Nanobody design against a PLAT domain-containing protein

An aspartate in a loop was the landmark of this site, which also took in several neighboring strands. The target was a PLAT domain-containing protein from a Candidatus Bathyarchaeota archaeon, and the binder was a 113-residue nanobody. All structures and binding effects described here were computed, and none was measured.

Target sequence: MKTMVFNVVKVVRVEPGAELDGTVYDQWLHIEYDGCKASIFDQMMIAPEHASGELHELKISVMATSVEPANGQASGISGNRFTGKIVAVRESDGLFDHLLDIHGLRIHLVDTKQHPVGEYLAVKGRLDLNDIQSPSPNTWTTV

Starting nanobody: EVQLVESGGGVVQPGGSLRLSCVASRIDIELATMAWYRQTPGNQRDWLATITIRGSTYYADSVKGRFTVSRDNAKNTVYLQMNSLRPEDTALYYCRDYMYDYWGQGTLVTVSS

This is the structural model for those sequences.
Amino acid sequence: MKTMVFNVVKVVRVEPGAELDGTVYDQWLHIEYDGCKASIFDQMMIAPEHASGELHELKISVMATSVEPANGQASGISGNRFTGKIVAVRESDGLFDHLLDIHGLRIHLVDTKQHPVGEYLAVKGRLDLNDIQSPSPNTWTTV
Amino acid sequence: EVQLVESGGGVVQPGGSLRLSCVASRIDIELATMAWYRQTPGNQRDWLATITIRGSTYYADSVKGRFTVSRDNAKNTVYLQMNSLRPEDTALYYCRDYMYDYWGQGTLVTVSS
């Protein structure tokens, strides 16, 4: 039983994040998917520095500061605002894991409140990287 | 439960072509990114091609220009068109669904003279 879904994206750039006394503590992945762009926070620095320019599979969640109903007219990313359609919901341990579709990018929103499948939500927050892998390690080694 | 069934494999000479099909049931492929992989004995599965929900396609360098992934949402089917086949393309070919992370049982392609 799978808890999160992978997105197939191009990692355009890996950008260093917070720094203190010459030590970098986190980073950002700037991605491209289906002609759209997003920035994903990598708090645990699990993405390799050499991910740039390569196709990857990402598990993504949103750390939400607000969640509101949205009209059904638009889906997209504008700054820290993410609008999309709920395409699936799973319940575990009193929490609801919603799969939000934003132009084909699939983002997990965990909430104590259940939002119905088919509802559009406007979410303010930060996209977080939960997992990254390459599609196949063997395809990266050929001349 | 979701089921993916590959077909269209067979024996073909080098330079030949095959079209593989992956018929899905209990999943609407319109809502899922789908991919093709292949595997030879004793090796891990190699990624070949992906078709996203919105129809963008991506290919491994080893098959780019020779293989084409496509879908027919009305038939709930994903295709892999394989052209200019080489002996090293001999493998068991799988499709994969990214919504529920199911795999098919595979279809065998043998390229030999």
């Amino acid at each position: 039983m799978k808890t999160m879904v992978f997105n197939v994206v191009k990692v355009v750039r890996v950008e260093p994040g917070a720094e203190l006394d010459g030590t970098v503590y986190d980073q950002w992945l700037h991605i491209e998917y289906d002609g759209c762009k997003a920035s994903i926070f990598d708090q645990m620095m699990i993405a390799p520095e050499h991910a740039s320019g390569e196709l990857h599979e990402l598990k993504i969640s949103v750390m939400a500061t607000s969640v509101e109903p949205a009209n059904g007219q638009a889906s997209g990313i504008s700054g820290n605002r993410f609008t999309g359609k709920i395409v699936a919901v799973r319940e575990s341990d009193g929490l609801f894991d919603h799969l939000l579709d934003i132009h084909g990018l699939r983002i997990h929103l965990v909430d104590t409140k259940q939002h119905p499948v088919g509802e559009y939500l406007a979410v303010k927050g930060r996209l977080d990287l939960n997992d990254i892998q390459s599609p196949s390690p063997n395809t990266w080694t050929t001349v | 439960e979701v089921q993916l069934v590959e077909s269209g494999g067979g024996v073909v000479q080098p330079g030949g072509s095959l079209r593989l099909s992956c018929v899905a049931s209990r999943i609407d492929i319109e809502l899922a990114t789908m991919a093709w992989y292949r595997q030879t004995p004793g090796n891990q599965r190699d990624w070949l091609a992906t078709i996203t929900i919105r129809g963008s396609t991506y290919y491994a360098d080893s098959v780019k220009g020779r293989f084409t992934v496509s879908r027919d949402n009305a038939k709930n089917t994903v295709y892999l068109q394989m052209n200019s086949l080489r002996p090293e393309d001999t493998a068991l070919y799988y499709c994969r669904d990214y919504m529920y992370d199911y795999w098919g049982q595979g279809t065998l392609v043998t390229v030999s003279s």

Numbering runs sequentially along each chain and follows no antibody scheme. In the starting model, the binder's CDR2 loop met that aspartate, target D34, while CDR3 lay against target F6, V8, E57 and L99. CDR1 reached target R106, and the framework added contacts with target L55, E57 and P135 to P137. Each variant was built on the template, meaning the best design so far, and every replacement was in the binder.

1. The first variant was T52K/S56K/M99Y. Binder T52 and S56 had both hydrogen-bonded to target D34, and M99 had rested against target L99. Relative to the template, the replacements greatly weakened the predicted association. No reliable bound arrangement emerged, so there were no new contacts to inspect. Lysines might seem natural partners for an aspartate, but their long chains may have been unable to reproduce the close hydrogen bonds of small hydroxyl residues.

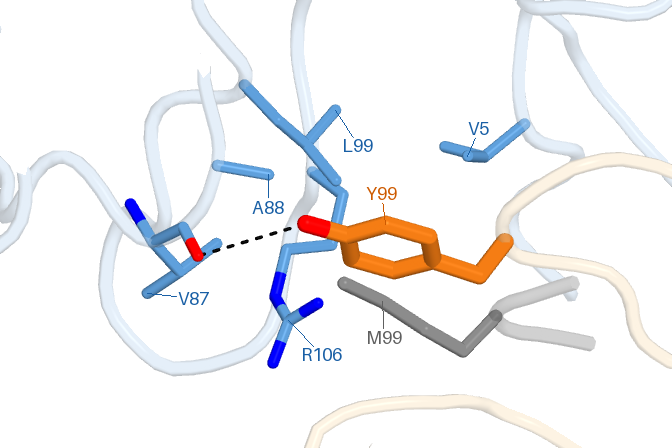
M99Y is shown with target V5, V87, L99 and R106, with the old side chain in gray, the new one in orange and target residues in blue. Throughout, dashed lines are the polar contacts of just the one model drawn; the text counts only contacts that most of the models share.

2. In L31I/S56D/D101V, binder L31 had hydrogen-bonded through its backbone to target R106, S56 had bonded to target D34, and binder D101 had lacked a lasting partner. With these installed, the nanobody was predicted to be a far inferior binder. It could not be placed on the target with confidence. Repulsion between the new aspartate and target D34 was a plausible cause, although the other replacements could have contributed.

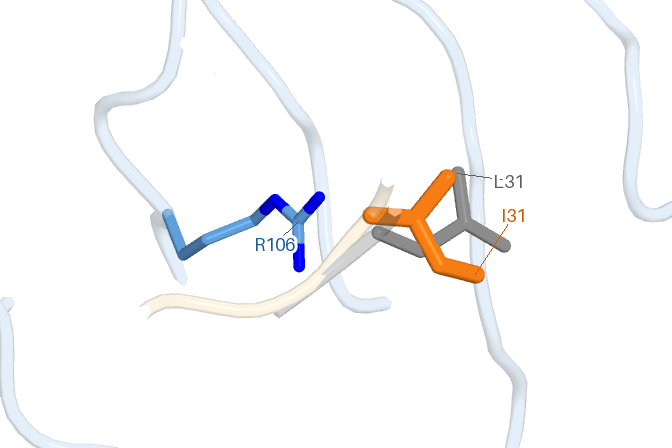
L31I is shown beside target R106, with the variant overlaid on the template's pose.

3. L31Y/T52K changed the leucine whose backbone bonded to target R106 and the threonine that bonded to target D34. The computed effect on binding was strongly unfavorable, and the starting design remained the template. The modelling settled on no dependable complex. Both new side chains were larger than the old ones, so crowding was a possible explanation.

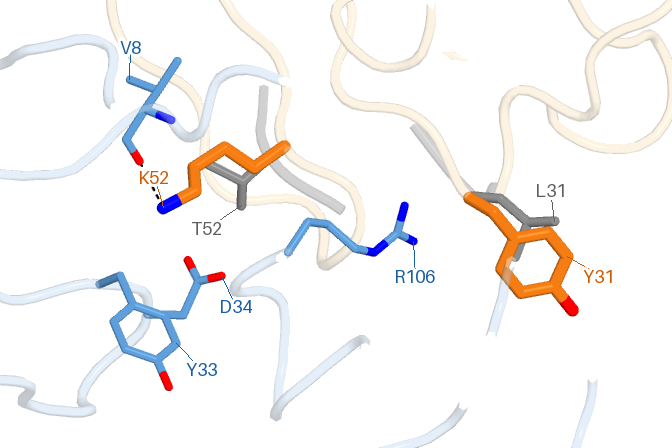
T52K and L31Y are shown with target V8, Y33, D34 and R106.

4. S56T/Y98V came next. Binder S56 had bonded to target D34, while Y98 had lain against target F6, V8 and E57 and hydrogen-bonded to that glutamate. The pair appeared to improve predicted binding, and this variant became the template. T56 kept the bond to target D34, and V98 still touched target V8 and E57, without the hydrogen bond. Binder M99 moved from target L99 to V5, binder T33 and Y58 gained contact with target V8, and the bond from L31 to target R106 lapsed. The smaller valine may have let CDR3 settle differently against the target, though its effect could not be separated from that of the threonine.

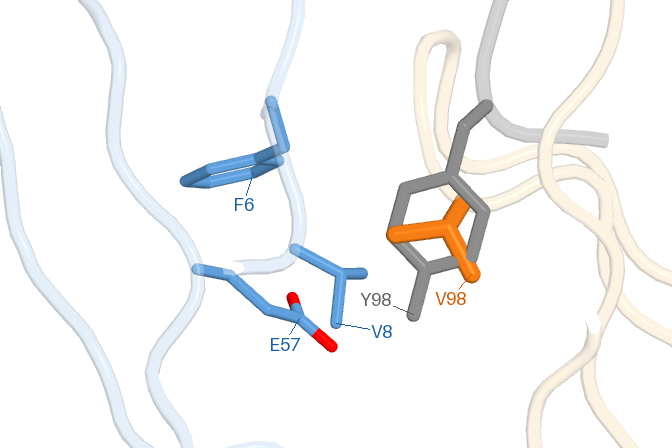
Y98V is shown with target F6, V8 and E57.

5. T33F/R54N/M99Y altered all three CDRs. Binder T33 had touched target V8, and R54 had lain along target D34, H103 and G104, hydrogen-bonding to the histidine. M99 had contacted target V5 and R106 and shared a backbone hydrogen bond with target F6. After these replacements, the nanobody was expected to bind much more loosely. Yet F33 still touched target V8, and Y99 kept the methionine's contacts while adding hydrogen bonds to target R106 and the G104 backbone. N54 reached only target D34, and binder I53 and Y58 lost target R106 and V8, respectively. Losing the hold on target H103 or forcing a ring against V8 may have outweighed the added bonds.

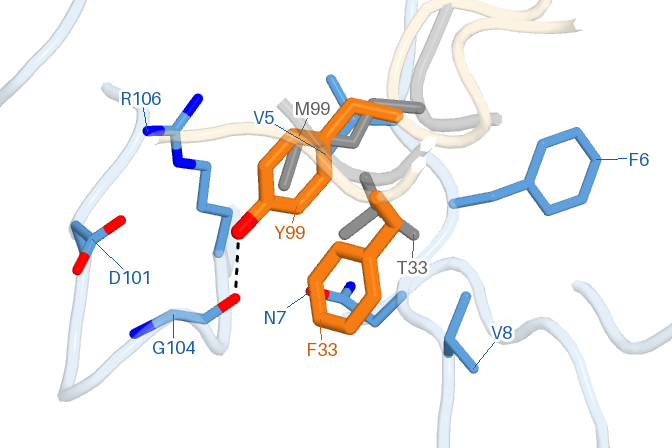
M99Y and T33F are shown with target V5, F6, V8, G104 and R106.

6. T52M/R54H/M99F replaced the threonine bonded to target D34, the arginine spanning target D34, H103 and G104, and the methionine beside target V5, F6 and R106. In the prediction this combination seemed to help binding, and it was carried forward. M52 traded the hydrogen bond for packing against target V8 and D34. H54 touched target D34 and H103, bonding through its own backbone to the former and reaching the backbone of the latter. F99 preserved the methionine's contacts, T56 added a backbone bond to target D34, and L31 regained its bond to target R106. Nonpolar packing and a better seated CDR2 probably mattered, but no single replacement could be credited.

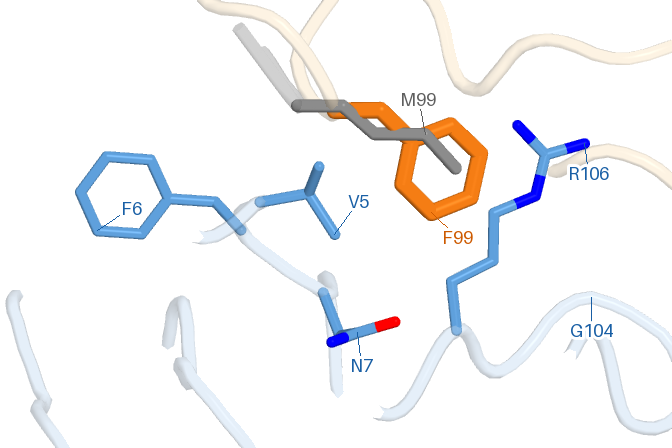
M99F is shown with target V5, F6, N7, G104 and R106.

7. H54R/V98Y restored two starting residues. Binder H54 had engaged target D34 and H103, and V98 had touched target V8 and E57. Compared with the template, the reversions sharply weakened the modelled association. R54 held much the same partners, and Y98 recovered its contact with target F6 and its bond to E57. Binder F99, however, shifted to target V87 and L99, giving up target V5 and the backbone bond to F6, and binder Y100 also left V5. This mirrored the shift in variant 4, suggesting that tyrosine at 98 made its own contacts at the expense of its neighbors' placement.

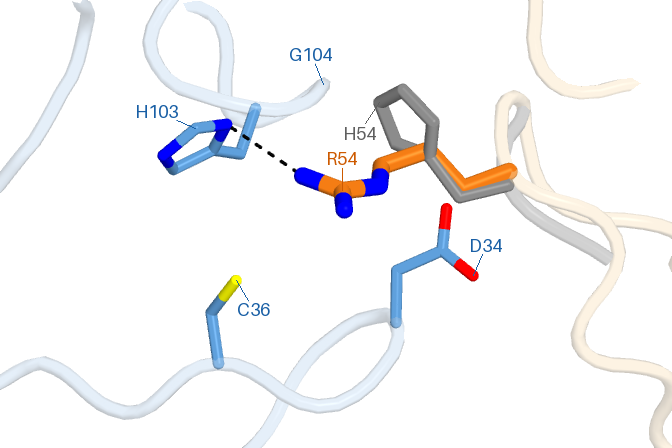
H54R is shown with target D34, C36, H103 and G104.

8. In L31G/G55N/T56V, binder L31 had bonded to target R106, G55 had only grazed target D34, and T56 had held D34 through both backbone and side chain. With these in place, the nanobody was modelled as a much poorer binder. G31 kept the backbone bond, and N55 remained at the fringe of target D34. V56 still touched the aspartate but made neither hydrogen bond, although binder H54 gained one to it. Valine resembles threonine in shape but lacks the hydroxyl, so that group was a likely factor. Adding one glycine and removing another could also have disturbed the loops.

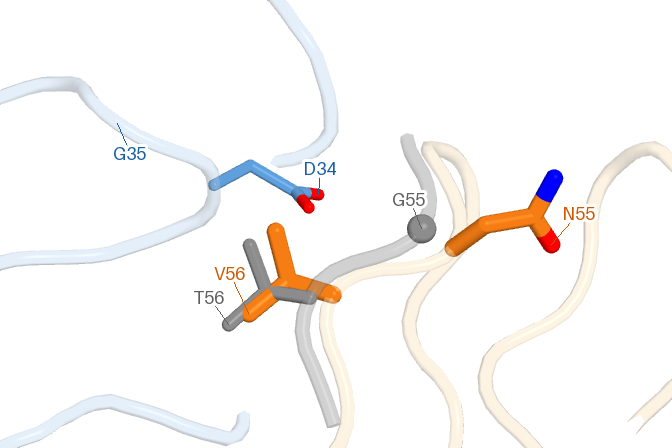
T56V and G55N are shown with target D34 and G35.

9. I53F/G55S/Y100W enlarged three residues. Binder I53 had brushed target D34, D101, G104 and R106, G55 had skimmed target D34, and Y100 had rested on target V5. The predicted effect was heavily unfavorable. F53 packed against target H103 and G104, S55 had no lasting contact, and W100 spread over target T3, V5 and L99. These broader contacts did not explain the decline.

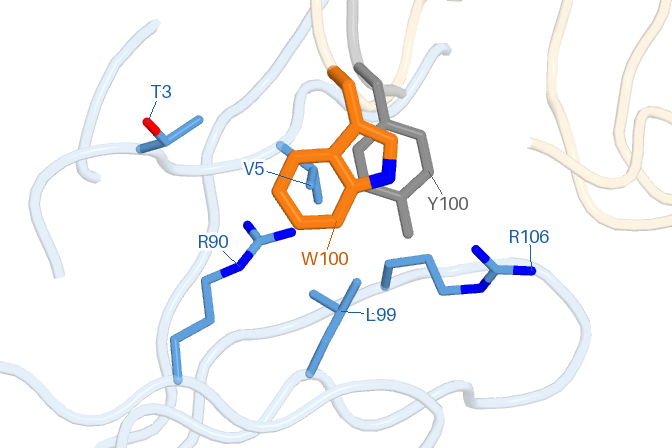
Y100W is shown with target T3, V5, R90, L99 and R106.

10. L31Q/H54D/T56S changed the leucine bonded to target R106, the histidine bridging target D34 and H103, and the threonine holding D34. The set appeared to impair computed binding severely, and no trustworthy complex was obtained. As in variant 2, an acidic side chain had been introduced near target D34, making charge repulsion a reasonable but unisolated explanation.

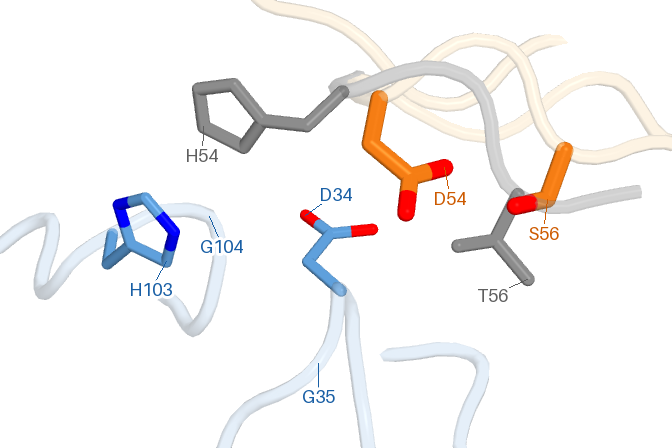
H54D and T56S are shown with target D34, G35, H103 and G104.

11. R96P/V98L/F99V was confined to CDR3. Binder R96 had formed a salt bridge with target E57, V98 had touched target V8 and E57, and F99 had met target V5, F6 and R106. Afterward, the nanobody was expected to bind far more loosely, and its position on the target was uncertain. Proline removed both the positive charge and a backbone hydrogen-bond donor, which may have cost the salt bridge and distorted the base of the loop.

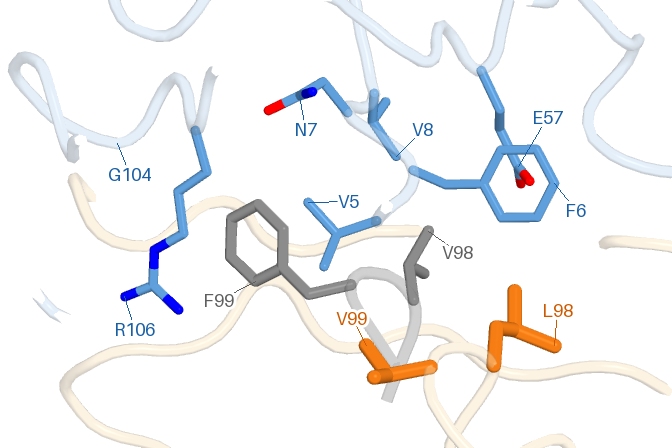
F99V and V98L are shown with target V5, F6, V8, E57 and R106, with the variant overlaid on the template's pose.

12. In I53F/V98L/Y100K, binder I53 had made only glancing contacts, V98 had sat against target V8 and E57, and Y100 had covered target V5. The replacements seemed to hurt predicted binding badly, leaving no credible bound arrangement. Leucine may have been too long for the valine's place, and a charged lysine may have been a poor partner for nonpolar target V5.

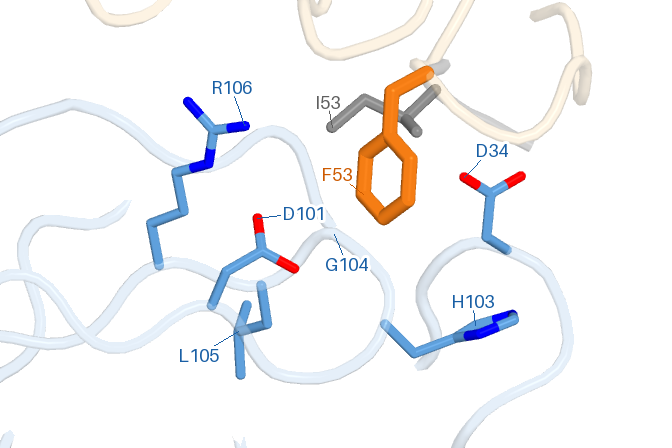
I53F is shown with target D34, D101, H103, G104 and R106, with the variant superimposed on the template's pose.

13. A32L/T57I/Y102I changed one residue in each CDR, none of which had been in steady contact with the target. Relative to the template, it strengthened the predicted association, and it became the new template. The new side chains made no steady target contacts either, so the interface offered no explanation. They might have supported the loops through packing within the nanobody, but that was conjecture.

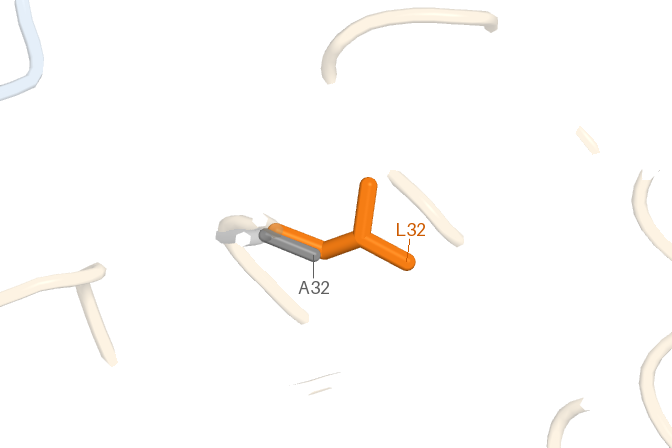
A32L is shown with no target residue near enough to be drawn.

14. T50A/V98L altered two binder residues that had pressed against target V8, with V98 also touching target E57. With both installed, the nanobody was predicted to be a far worse binder. No convincing placement was found. Shrinking one neighbor of target V8 while lengthening another may have spoiled a close fit. V98L had also featured in variants 11 and 12, which cast suspicion on it, though always alongside other replacements.

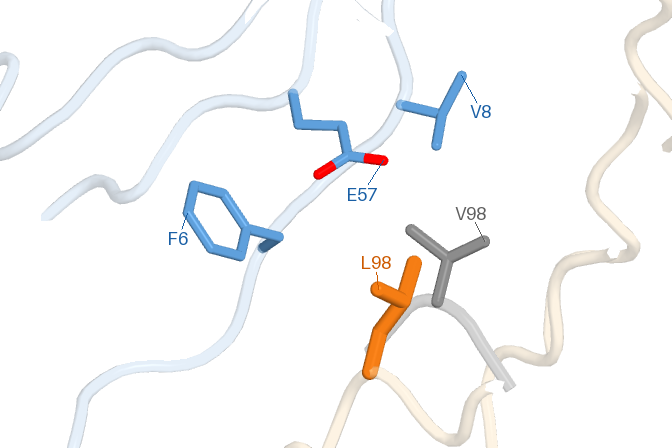
V98L is shown with target F6, V8 and E57.

15. I53L/R96I/F99I replaced the lightly engaged isoleucine, the arginine paired with target E57, and the phenylalanine beside target V5, F6 and R106. Its computed effect was very unfavorable, and the complex could not be modelled reliably. As in variant 11, the charge at 96 and the ring at 99 disappeared together, so either loss or both could have been responsible.

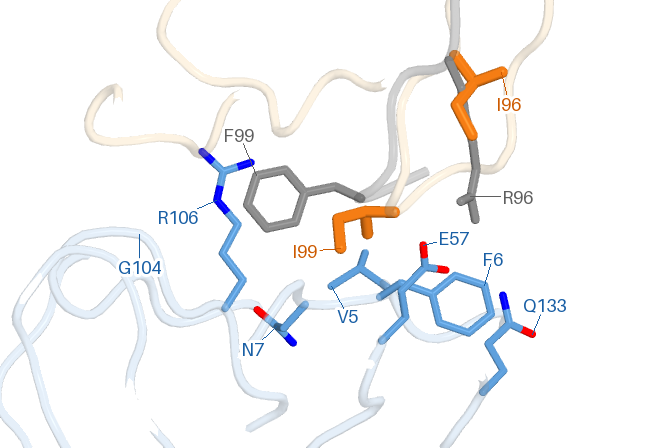
F99I and R96I are shown with target V5, F6, E57, R106 and Q133, with the variant overlaid on the template's pose.

The best design overall was variant 13, which carried A32L/T52M/R54H/S56T/T57I/Y98V/M99F/Y102I, accumulated from variants 4, 6 and 13. It was predicted to bind far better than the starting nanobody, and its interface was modelled with confidence.

Final nanobody: EVQLVESGGGVVQPGGSLRLSCVASRIDIELLTMAWYRQTPGNQRDWLATIMIHGTIYYADSVKGRFTVSRDNAKNTVYLQMNSLRPEDTALYYCRDVFYDIWGQGTLVTVSS

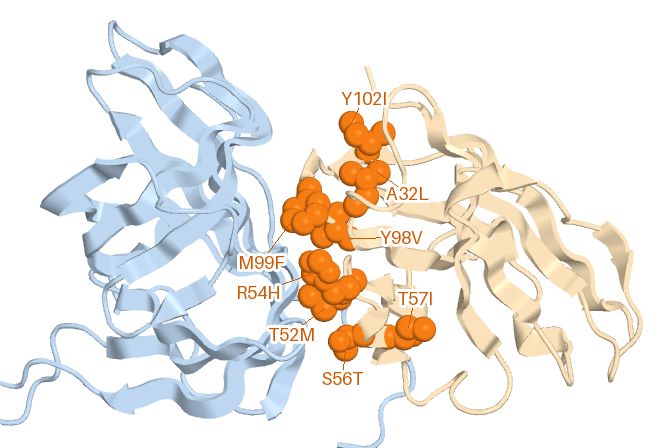
The final complex is shown with the target in pale blue, the binder in pale orange and side chains that differ from the start as orange spheres.

Around target D34, the predictions favored a binder with methionine at 52 for packing, histidine at 54 reaching across to target H103, and a small hydroxyl-bearing threonine at 56. Around target V8 they favored compact side chains at binder T33, T50 and V98. Valine at 98 went with a CDR3 arrangement in which aromatic F99 and Y100 covered target V5 and the F99 backbone bonded to target F6. Binder R96 supplied the positive charge for target E57, while binder W47 and Y58 covered target L55, and framework Y37, Q44 and R45 met target P135 to P137.

The predictions disfavored variants with lysine at binder 52 or 56, aspartate at 54 or 56, no hydroxyl at 56, leucine or tyrosine at 98, or no arginine at 96. Because replacements always came in groups, these preferences remained inferences. Overall, the models favored a close fit that preserved the target's D34 hydrogen bonds, F6 backbone pairing and E57 salt bridge over bulk that merely added contacts.